# Fitting a nanobody to a surface of oily and charged groups

This site on a nonstructural protein poses a problem of mixed chemistry. Hydrophobic side chains, which favor burial, lie among charged groups and backbone atoms that need polar partners if they lose their water. A binder has to accommodate both.

Target sequence: MKYNLYAIRDFKTTFMSPIIEQSNASAIRNFNHAYLNKDSVMHTHPEDFALYLIGTYNAETGEIIPCTVELIVSASDFTKGE

Starting nanobody: QVQLVESGGGLVQAGGSLRLSCAASGSISRINIRGWYRQAPGKQRELVATITRKGTIKYADSVKGRFTISRDNAKNTVYLQMNSLKPEDTAVYYCRHRNLIGYEYESYWGQGTQVTVSS

In silico complex, binder last:
């Protein structure tokens, strides 16, 4: 089974610890859920956080294959209005 | 469905500038990512730049500092300003539009526009 590897980028610091999800949809949903936490820095400063695809993981072989880092969605994209 | 119309390519001498435009029409989602990819003969298509509706930008390292992506949300148009052009920038440039619907992206590509940089 193959998984996607993601990382949230904090533009004020670095990429955060990588995470594993089966699909972009799962990763985006979980990122949106994290943004909706009103007590988090991600909610108060959504312009500083974005979700990136960074590779794949093959659970049958243990291989990690990096990809060109791809922007998936910014936390600011979840805000209403402009 | 999203339709993409690219323009602005052509022949230019090294050191010159070009500006590409890509206008999108049809069903444009609230969350979307637009950008430019390029493909030189015998090479794989590669990312050049992307921009979200809210203005978050990603550049390929090879164009950073020389190319500027921008958008006009009211016109559903994305622009690529290409300065200090080099022969290695010669490629077909493709506009890409990605609609996020629910948590799934739908991807659309333009027809491509040739950029040729002569030495």
């Amino acid at each position: 089974m193959k998984y996607n590897l993601y990382a949230i980028r904090d533009f004020k610091t670095t990429f955060m610890s990588p995470i594993i999800e089966q699909s972009n949809a799962s990763a985006i949903r979980n990122f949106n859920h994290a943004y909706l936490n009103k007590d988090s820095v991600m909610h108060t400063h959504p312009e500083d956080f974005a979700l990136y695809l960074i590779g794949t993981y093959n659970a049958e072989t243990g291989e990690i294959i990096p990809c060109t880092v791809e922007l998936i969605v910014s936390a600011s994209d979840f805000t209403k209005g402009e | 469905q999203v339709q993409l119309v690219e323009s602005g390519g052509g022949l230019v001498q090294a050191g010159g500038s070009l500006r590409l435009s890509c206008a999108a029409s049809g069903s444009i989602s609230r969350i979307n990512i637009r950008g430019w990819y390029r493909q030189a003969p015998g090479k794989q298509r590669e990312l050049v730049a992307t921009i979200t509706r809210k203005g978050t930008i990603k550049y390929a390292d090879s164009v950073k500092g020389r190319f500027t992506i921008s958008r006009d949300n009211a016109k559903n148009t994305v622009y690529l300003q290409m300065n200090s052009l080099k022969p290695e920038d010669t490629a077909v440039y493709y506009c890409r539009h990605r609609n996020l619907i629910g948590y799934e992206y739908e991807s659309y590509w333009g027809q491509g526009t040739q950029v040729t940089v002569s030495s």

Residues are numbered sequentially along each chain, without an antibody numbering scheme. All structures and binding outcomes here are computed predictions, and none comes from an experiment.

The nanobody's CDR1 loop meets the target's D77 to T79, CDR2 runs from the strand at L71 to the tail ending at E82, and CDR3 covers the helix around I28 and reaches E70 and I72. Each round makes changes in the nanobody and compares the result with the parent sequence, the best design up to that point.

## Round 1: I to Y at position 31

Is the variant with I to Y at position 31 predicted to bind better? No, it is predicted to be worse. In CDR1, I31 rests against the target's D77 and F78. Tyrosine may be too bulky here, though the variant cannot be placed reliably enough to tell.

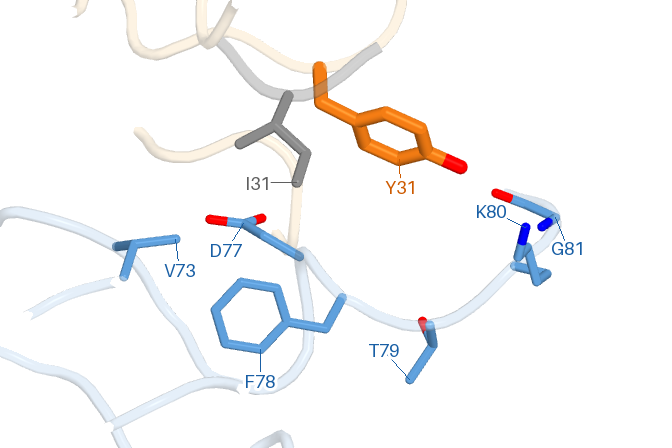
I to Y at position 31, laid onto the parent's pose near target D77 and F78, with the old side chain gray, the new one orange and target residues blue. In every panel, a dashed line is a polar contact in that particular model; some don't hold up in repeat predictions, and the text doesn't count them.

## Round 2: K to Y at position 58, Y to F at position 105

Which way do K to Y at position 58 and Y to F at position 105 shift predicted affinity? Neither way appreciably, so the parent sequence stays. In CDR2, K58 only grazes the target's V69, whereas tyrosine lies against V69 and Y52. In CDR3, phenylalanine still touches target I28 and I72 but lacks the hydroxyl that bonds to the I72 backbone. The nanobody's I31 also leaves F78. Gains and losses may cancel.

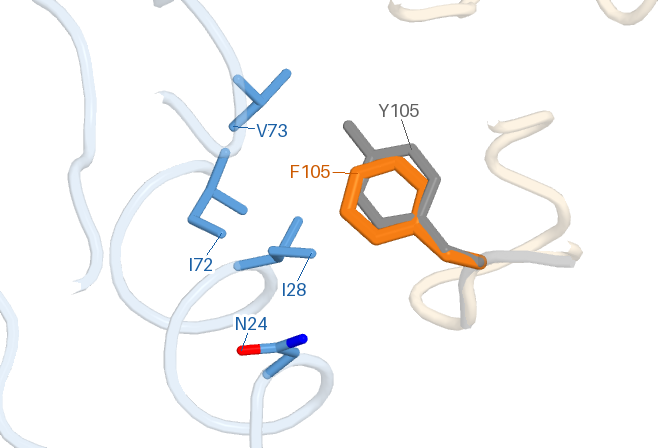
Y to F at position 105, near target I28 and I72.

## Round 3: K to N at position 54

Is K to N at position 54 neutral for binding? No, it is predicted to be detrimental. K54 in CDR2 stretches along the target's S76, D77 and E82, hydrogen bonding to T79 and the E82 backbone. The variant's placement is uncertain, but short, uncharged asparagine plausibly cannot serve this acidic stretch.

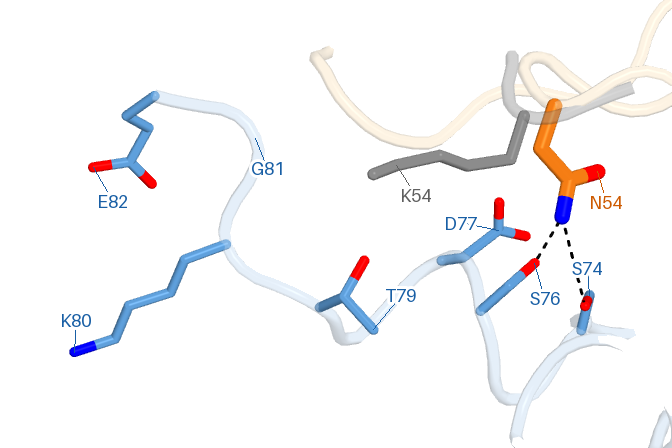
K to N at position 54, near target S76, D77, T79 and E82.

## Round 4: E to W at position 104

Does E to W at position 104 make a better binder? No, the prediction is worse. E104 in CDR3 touches only the target's A25. Tryptophan offers far more surface, yet yields no dependable model of the complex, so the cause remains open.

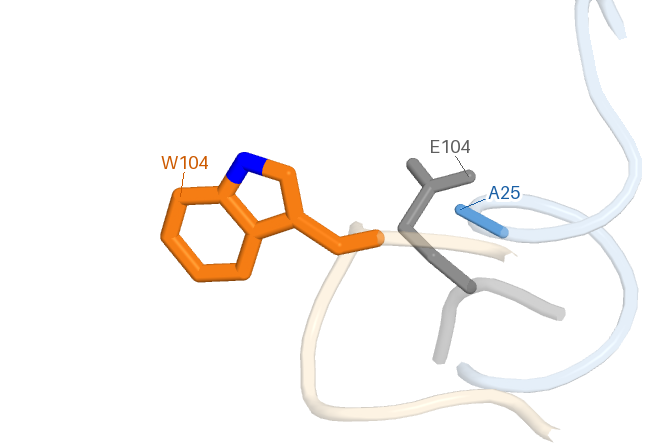
E to W at position 104, laid onto the parent's pose beside target A25.

## Round 5: R to Y at position 98

Where does R to Y at position 98 send affinity? Downward, by prediction. R98 in CDR3 forms a salt bridge with the target's E70. The variant has no reliable pose, but losing the positive charge opposite that carboxylate is a likely cost.

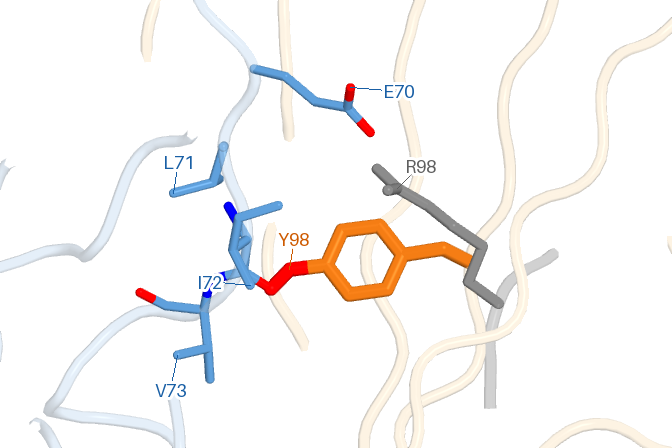
R to Y at position 98, near target E70.

## Round 6: T to I at position 50

Does T to I at position 50 leave binding as it is? No, it is predicted to help, and the variant becomes the parent sequence. T50 in CDR2 hardly reaches the target's L71, while isoleucine settles against it. This hydrophobic contact apparently outweighs the loss of a hydrogen bond from nanobody K54 to T79.

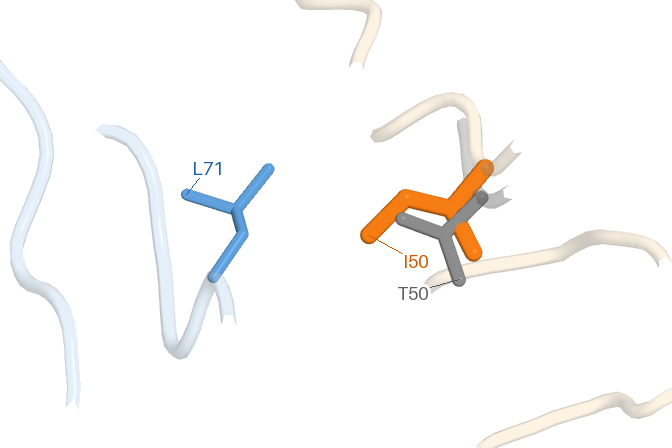
T to I at position 50, beside target L71.

## Round 7: E to D at position 104, Y to H at position 105

Do E to D at position 104 and Y to H at position 105 improve binding? No, the pair is predicted to be far worse. The original CDR3 residues cover the target's A25, I28 and I72. A shorter acid and a more polar ring may suit this oily patch poorly, but the pose is uncertain and neither change can be blamed alone.

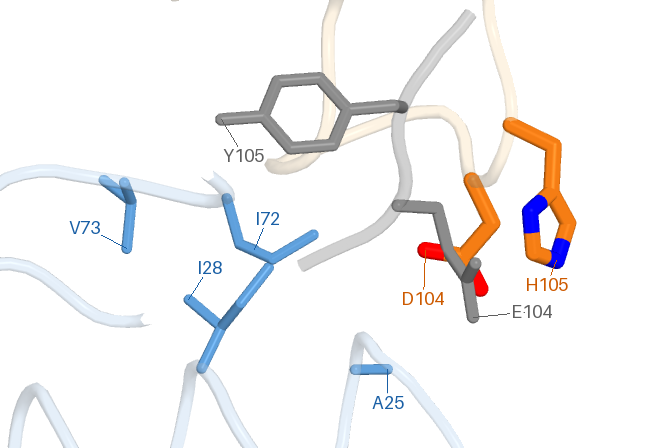
E to D at position 104 and Y to H at position 105, laid onto the parent's pose near target A25, I28 and I72.

## Round 8: T to I at position 52, Y to K at position 103

How does affinity move with T to I at position 52 and Y to K at position 103? It is expected to drop steeply. The nanobody's T52 touches target L71, while Y103 lies across A25, I28 and R29 and hydrogen bonds to N32. Lysine would bring a positive charge near R29, but with two changes and no trustworthy pose, that explanation is tentative.

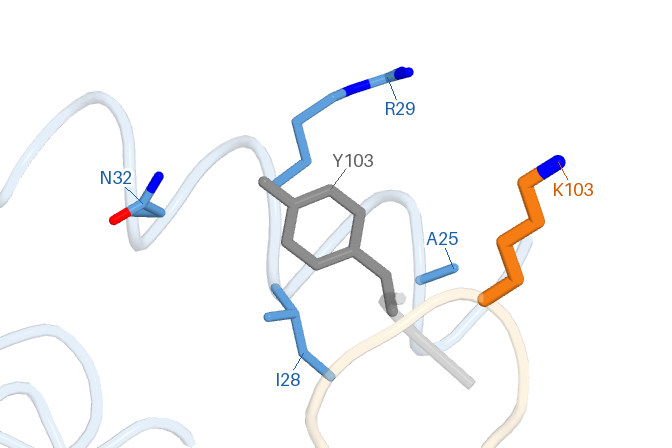
Y to K at position 103, near target A25, I28, R29 and N32.

## Round 9: R to T at position 30

Is R to T at position 30 a neutral change? No, predicted binding suffers. R30 in CDR1 hydrogen bonds to the backbone of target T79, while threonine, probably too short, makes no lasting contact. Nearby, the nanobody's R53 loses bonds to D77 and T79, and K54 trades its bond to D77 for bonds to T79.

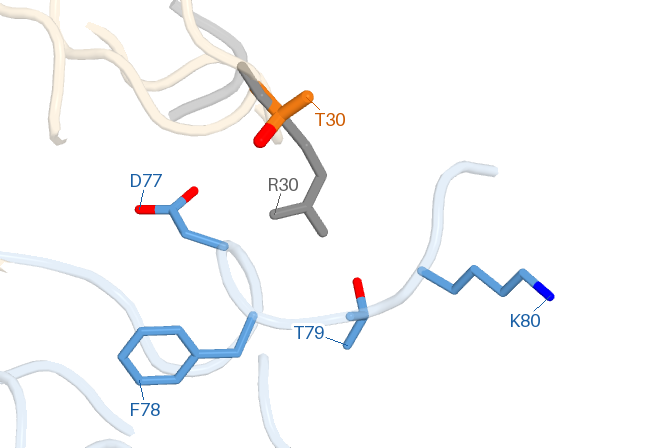
R to T at position 30, near target D77 to K80.

## Round 10: R to N at position 53

Is the variant with R to N at position 53 the better binder? No, it is predicted to be much worse. R53 in CDR2 hydrogen bonds to the target backbone at D77, T79 and G81. Asparagine may give up those bonds without offering anything in return, though its pose is too uncertain to confirm this.

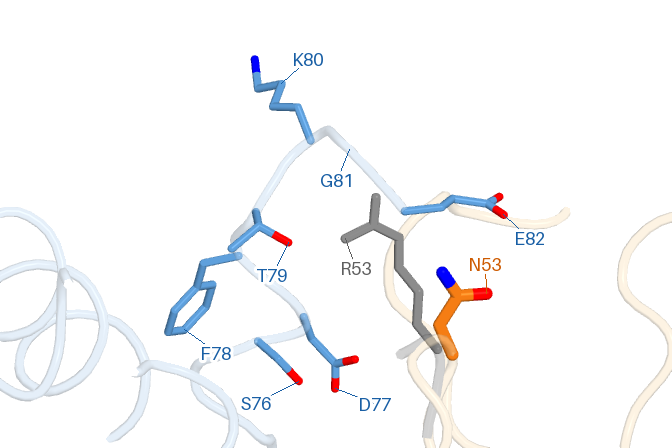
R to N at position 53, near target D77, T79 and G81.

## Round 11: Y to F at position 105

In which direction does Y to F at position 105, now alone, shift affinity? Computed affinity falls. Phenylalanine keeps the contact with target I28 but loses both the packing and the backbone bond at I72. It seems to shed tyrosine's contacts without finding others.

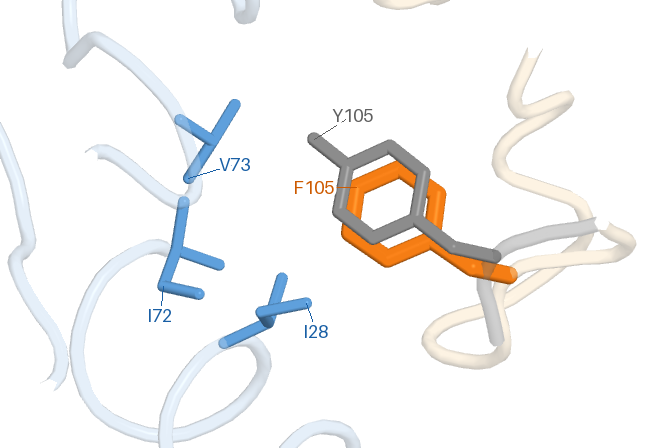
Y to F at position 105, near target I28, I72 and V73.

## Round 12: R to V at position 53, K to D at position 58

Are R to V at position 53 and K to D at position 58 neutral together? No, they are predicted to be beneficial, and both carry forward. Valine exchanges arginine's backbone bonds for packing against target D77. Aspartate touches and hydrogen bonds to target Y52, which lysine only brushes. The nanobody's T52 gains a bond to D77, and K54 shifts its backbone bonding from E82 to S76 and T79. Neither change can take sole credit, but arginine is evidently dispensable at 53 in this setting.

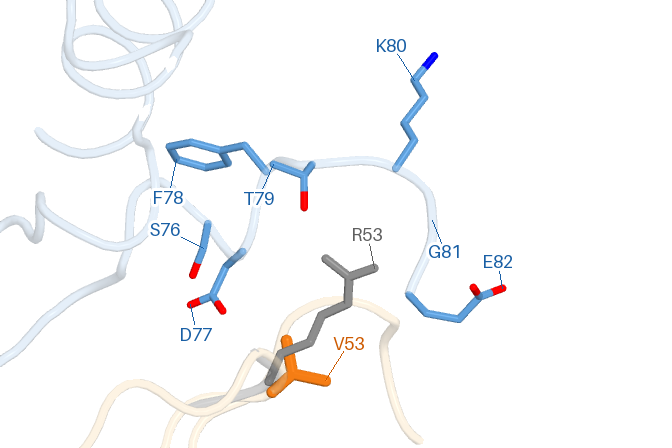
R to V at position 53, near target D77 and the tail through E82.

## Round 13: D to Q at position 58

Does D to Q at position 58 give a better binder? Yes, it is predicted to, and this becomes the parent sequence. Glutamine gives up the contact with target Y52, hydrogen bonds to the backbone of V69 and L71, and leans on L71. Nanobody I50 and T56 also gain contact with L71. A longer amide that both donates and accepts hydrogen bonds probably suits this exposed strand.

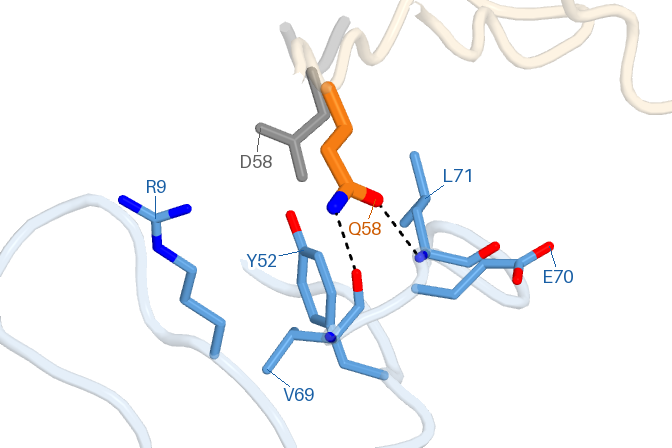
D to Q at position 58, near target Y52, V69 and L71.

## Round 14: K to R at position 54

Which way does K to R at position 54 move affinity? It is predicted to stay about level, so lysine remains. Arginine preserves the packing on target S76 and D77 and the bond from its own backbone to D77, but loses the hydrogen bonds to S76 and T79. Length and positive charge may matter more than those particular bonds.

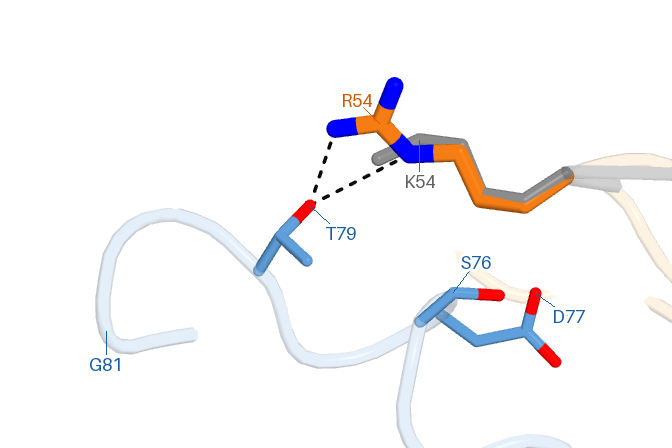
K to R at position 54, near target S76, D77 and T79.

## Round 15: I to S at position 31

Is I to S at position 31 neutral? No, it is predicted to be severely detrimental. Serine bonds to the backbone of target D77 but abandons the packing on D77 and F78. Nanobody R30, T52 and V53 lose contacts too. Since tyrosine also fares worse, this spot appears to need a medium-sized hydrophobic group.

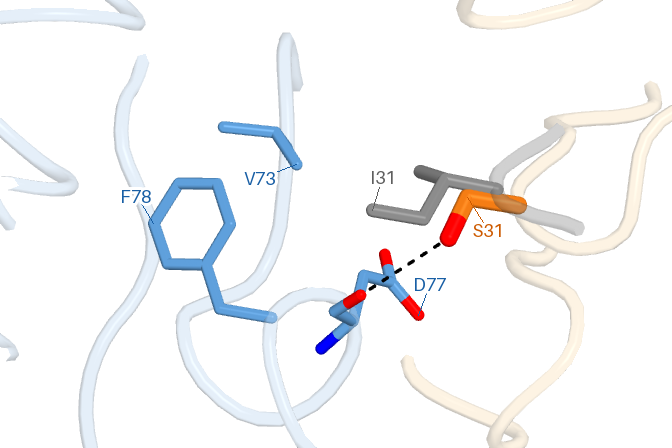
I to S at position 31, near target D77 and F78.

## Round 16: R to E at position 30, Y to E at position 103

Do R to E at position 30 and Y to E at position 103 strengthen binding? No, they are predicted to weaken it. E30 loses the bond to the target's T79 backbone. E103 still touches A25, I28 and R29 but leaves N32, and forms no salt bridge with R29 despite the opposite charge. Either loss could be responsible.

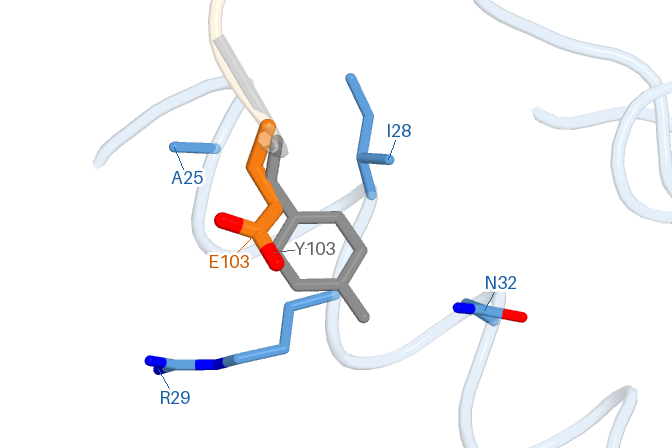
Y to E at position 103, near target A25, I28, R29 and N32.

## Round 17: Y to I at position 105

Where does Y to I at position 105 take affinity? Upward, by prediction, and the change is kept. Isoleucine leaves target I72 and nestles against N24 and I28, while nanobody E104 loses touch with A25. Tyrosine's hydrogen bond is therefore not essential. Unlike phenylalanine, the branched side chain finds a new contact, perhaps because its shape better fits the helix.

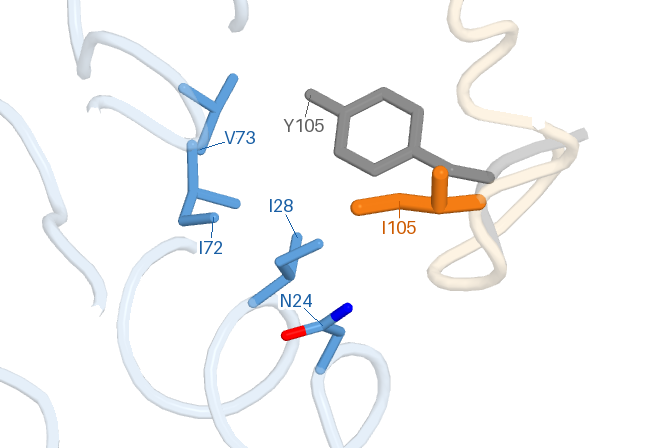
Y to I at position 105, near target N24, I28 and I72.

## Round 18: R to K at position 30, T to N at position 52

Do R to K at position 30 and T to N at position 52 leave binding unchanged? No, the modelled effect is harmful. Lysine keeps the charge but loses the bond to target T79. Asparagine bonds to S74 and D77 but sacrifices threonine's packing on L71 and D77. Nanobody I33 and Y37 gain contacts while I50, V53 and K54 lose some, so the cost cannot be assigned to one change.

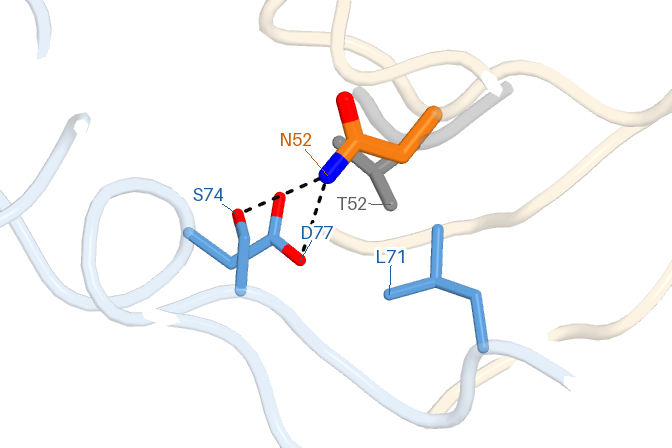
T to N at position 52, near target L71, S74 and D77.

## Round 19: T to A at position 56

Is the variant with T to A at position 56 predicted to bind better? No, it is comparable, and threonine stays. T56 in CDR2 touches the target's F11, L71 and S74 and hydrogen bonds to S74. Alanine only skims L71 and S74, and nanobody K54 loses its bond to S76. The contacts do not explain why these losses cost so little.

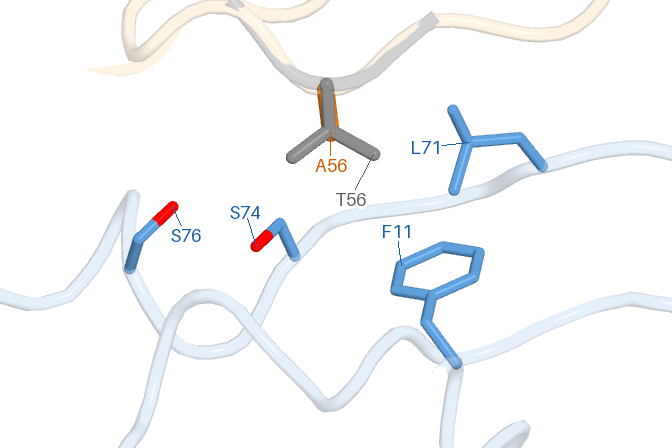
T to A at position 56, near target F11, L71 and S74.

## What this target wants from a binder

The best design comes from round 17 and carries I50, V53, Q58 and I105. It is predicted to bind far better than the starting nanobody, with a confidently modelled interface.

Final nanobody: QVQLVESGGGLVQAGGSLRLSCAASGSISRINIRGWYRQAPGKQRELVAIITVKGTIQYADSVKGRFTISRDNAKNTVYLQMNSLKPEDTAVYYCRHRNLIGYEIESYWGQGTQVTVSS

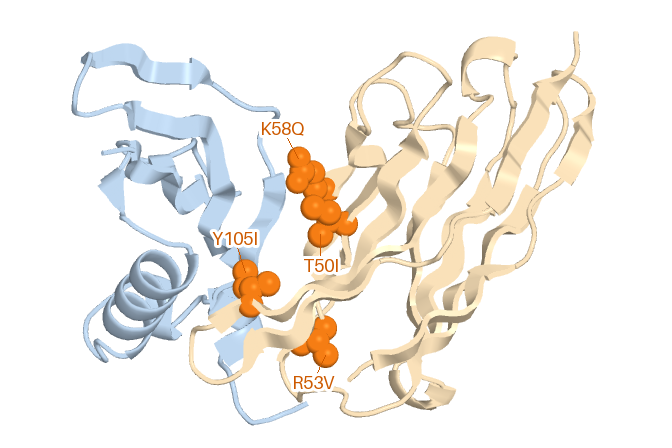
The final complex, with the target pale blue, the nanobody pale orange and side chains that differ from the start as orange spheres.

The predictions favor branched hydrophobic side chains on the target's oily patches: nanobody I31 against F78, I50 against L71 and I105 against I28. V53, beside target D77, fits this pattern, although it arrives with a second change.

They also favor polar groups with enough reach. Glutamine at 58 meets the target backbone at V69 and L71, R30 reaches T79, and lysine or arginine at 54 lies along S76 and D77. R98 pairs with target E70, joined in the final model by R96 and framework Y37. The nanobody's T52, touching L71 and D77, and Y103, spanning the helix to N32, look worth keeping, though both are only tested in paired changes. Position 56 tolerates alanine.

The predictions argue against tyrosine or serine at 31, asparagine at 53 or 54, tryptophan at 104, phenylalanine alone at 105, and replacing the arginines at 30 and 98. An added hydrogen bond is no guarantee of better predicted binding here, especially when it displaces close packing.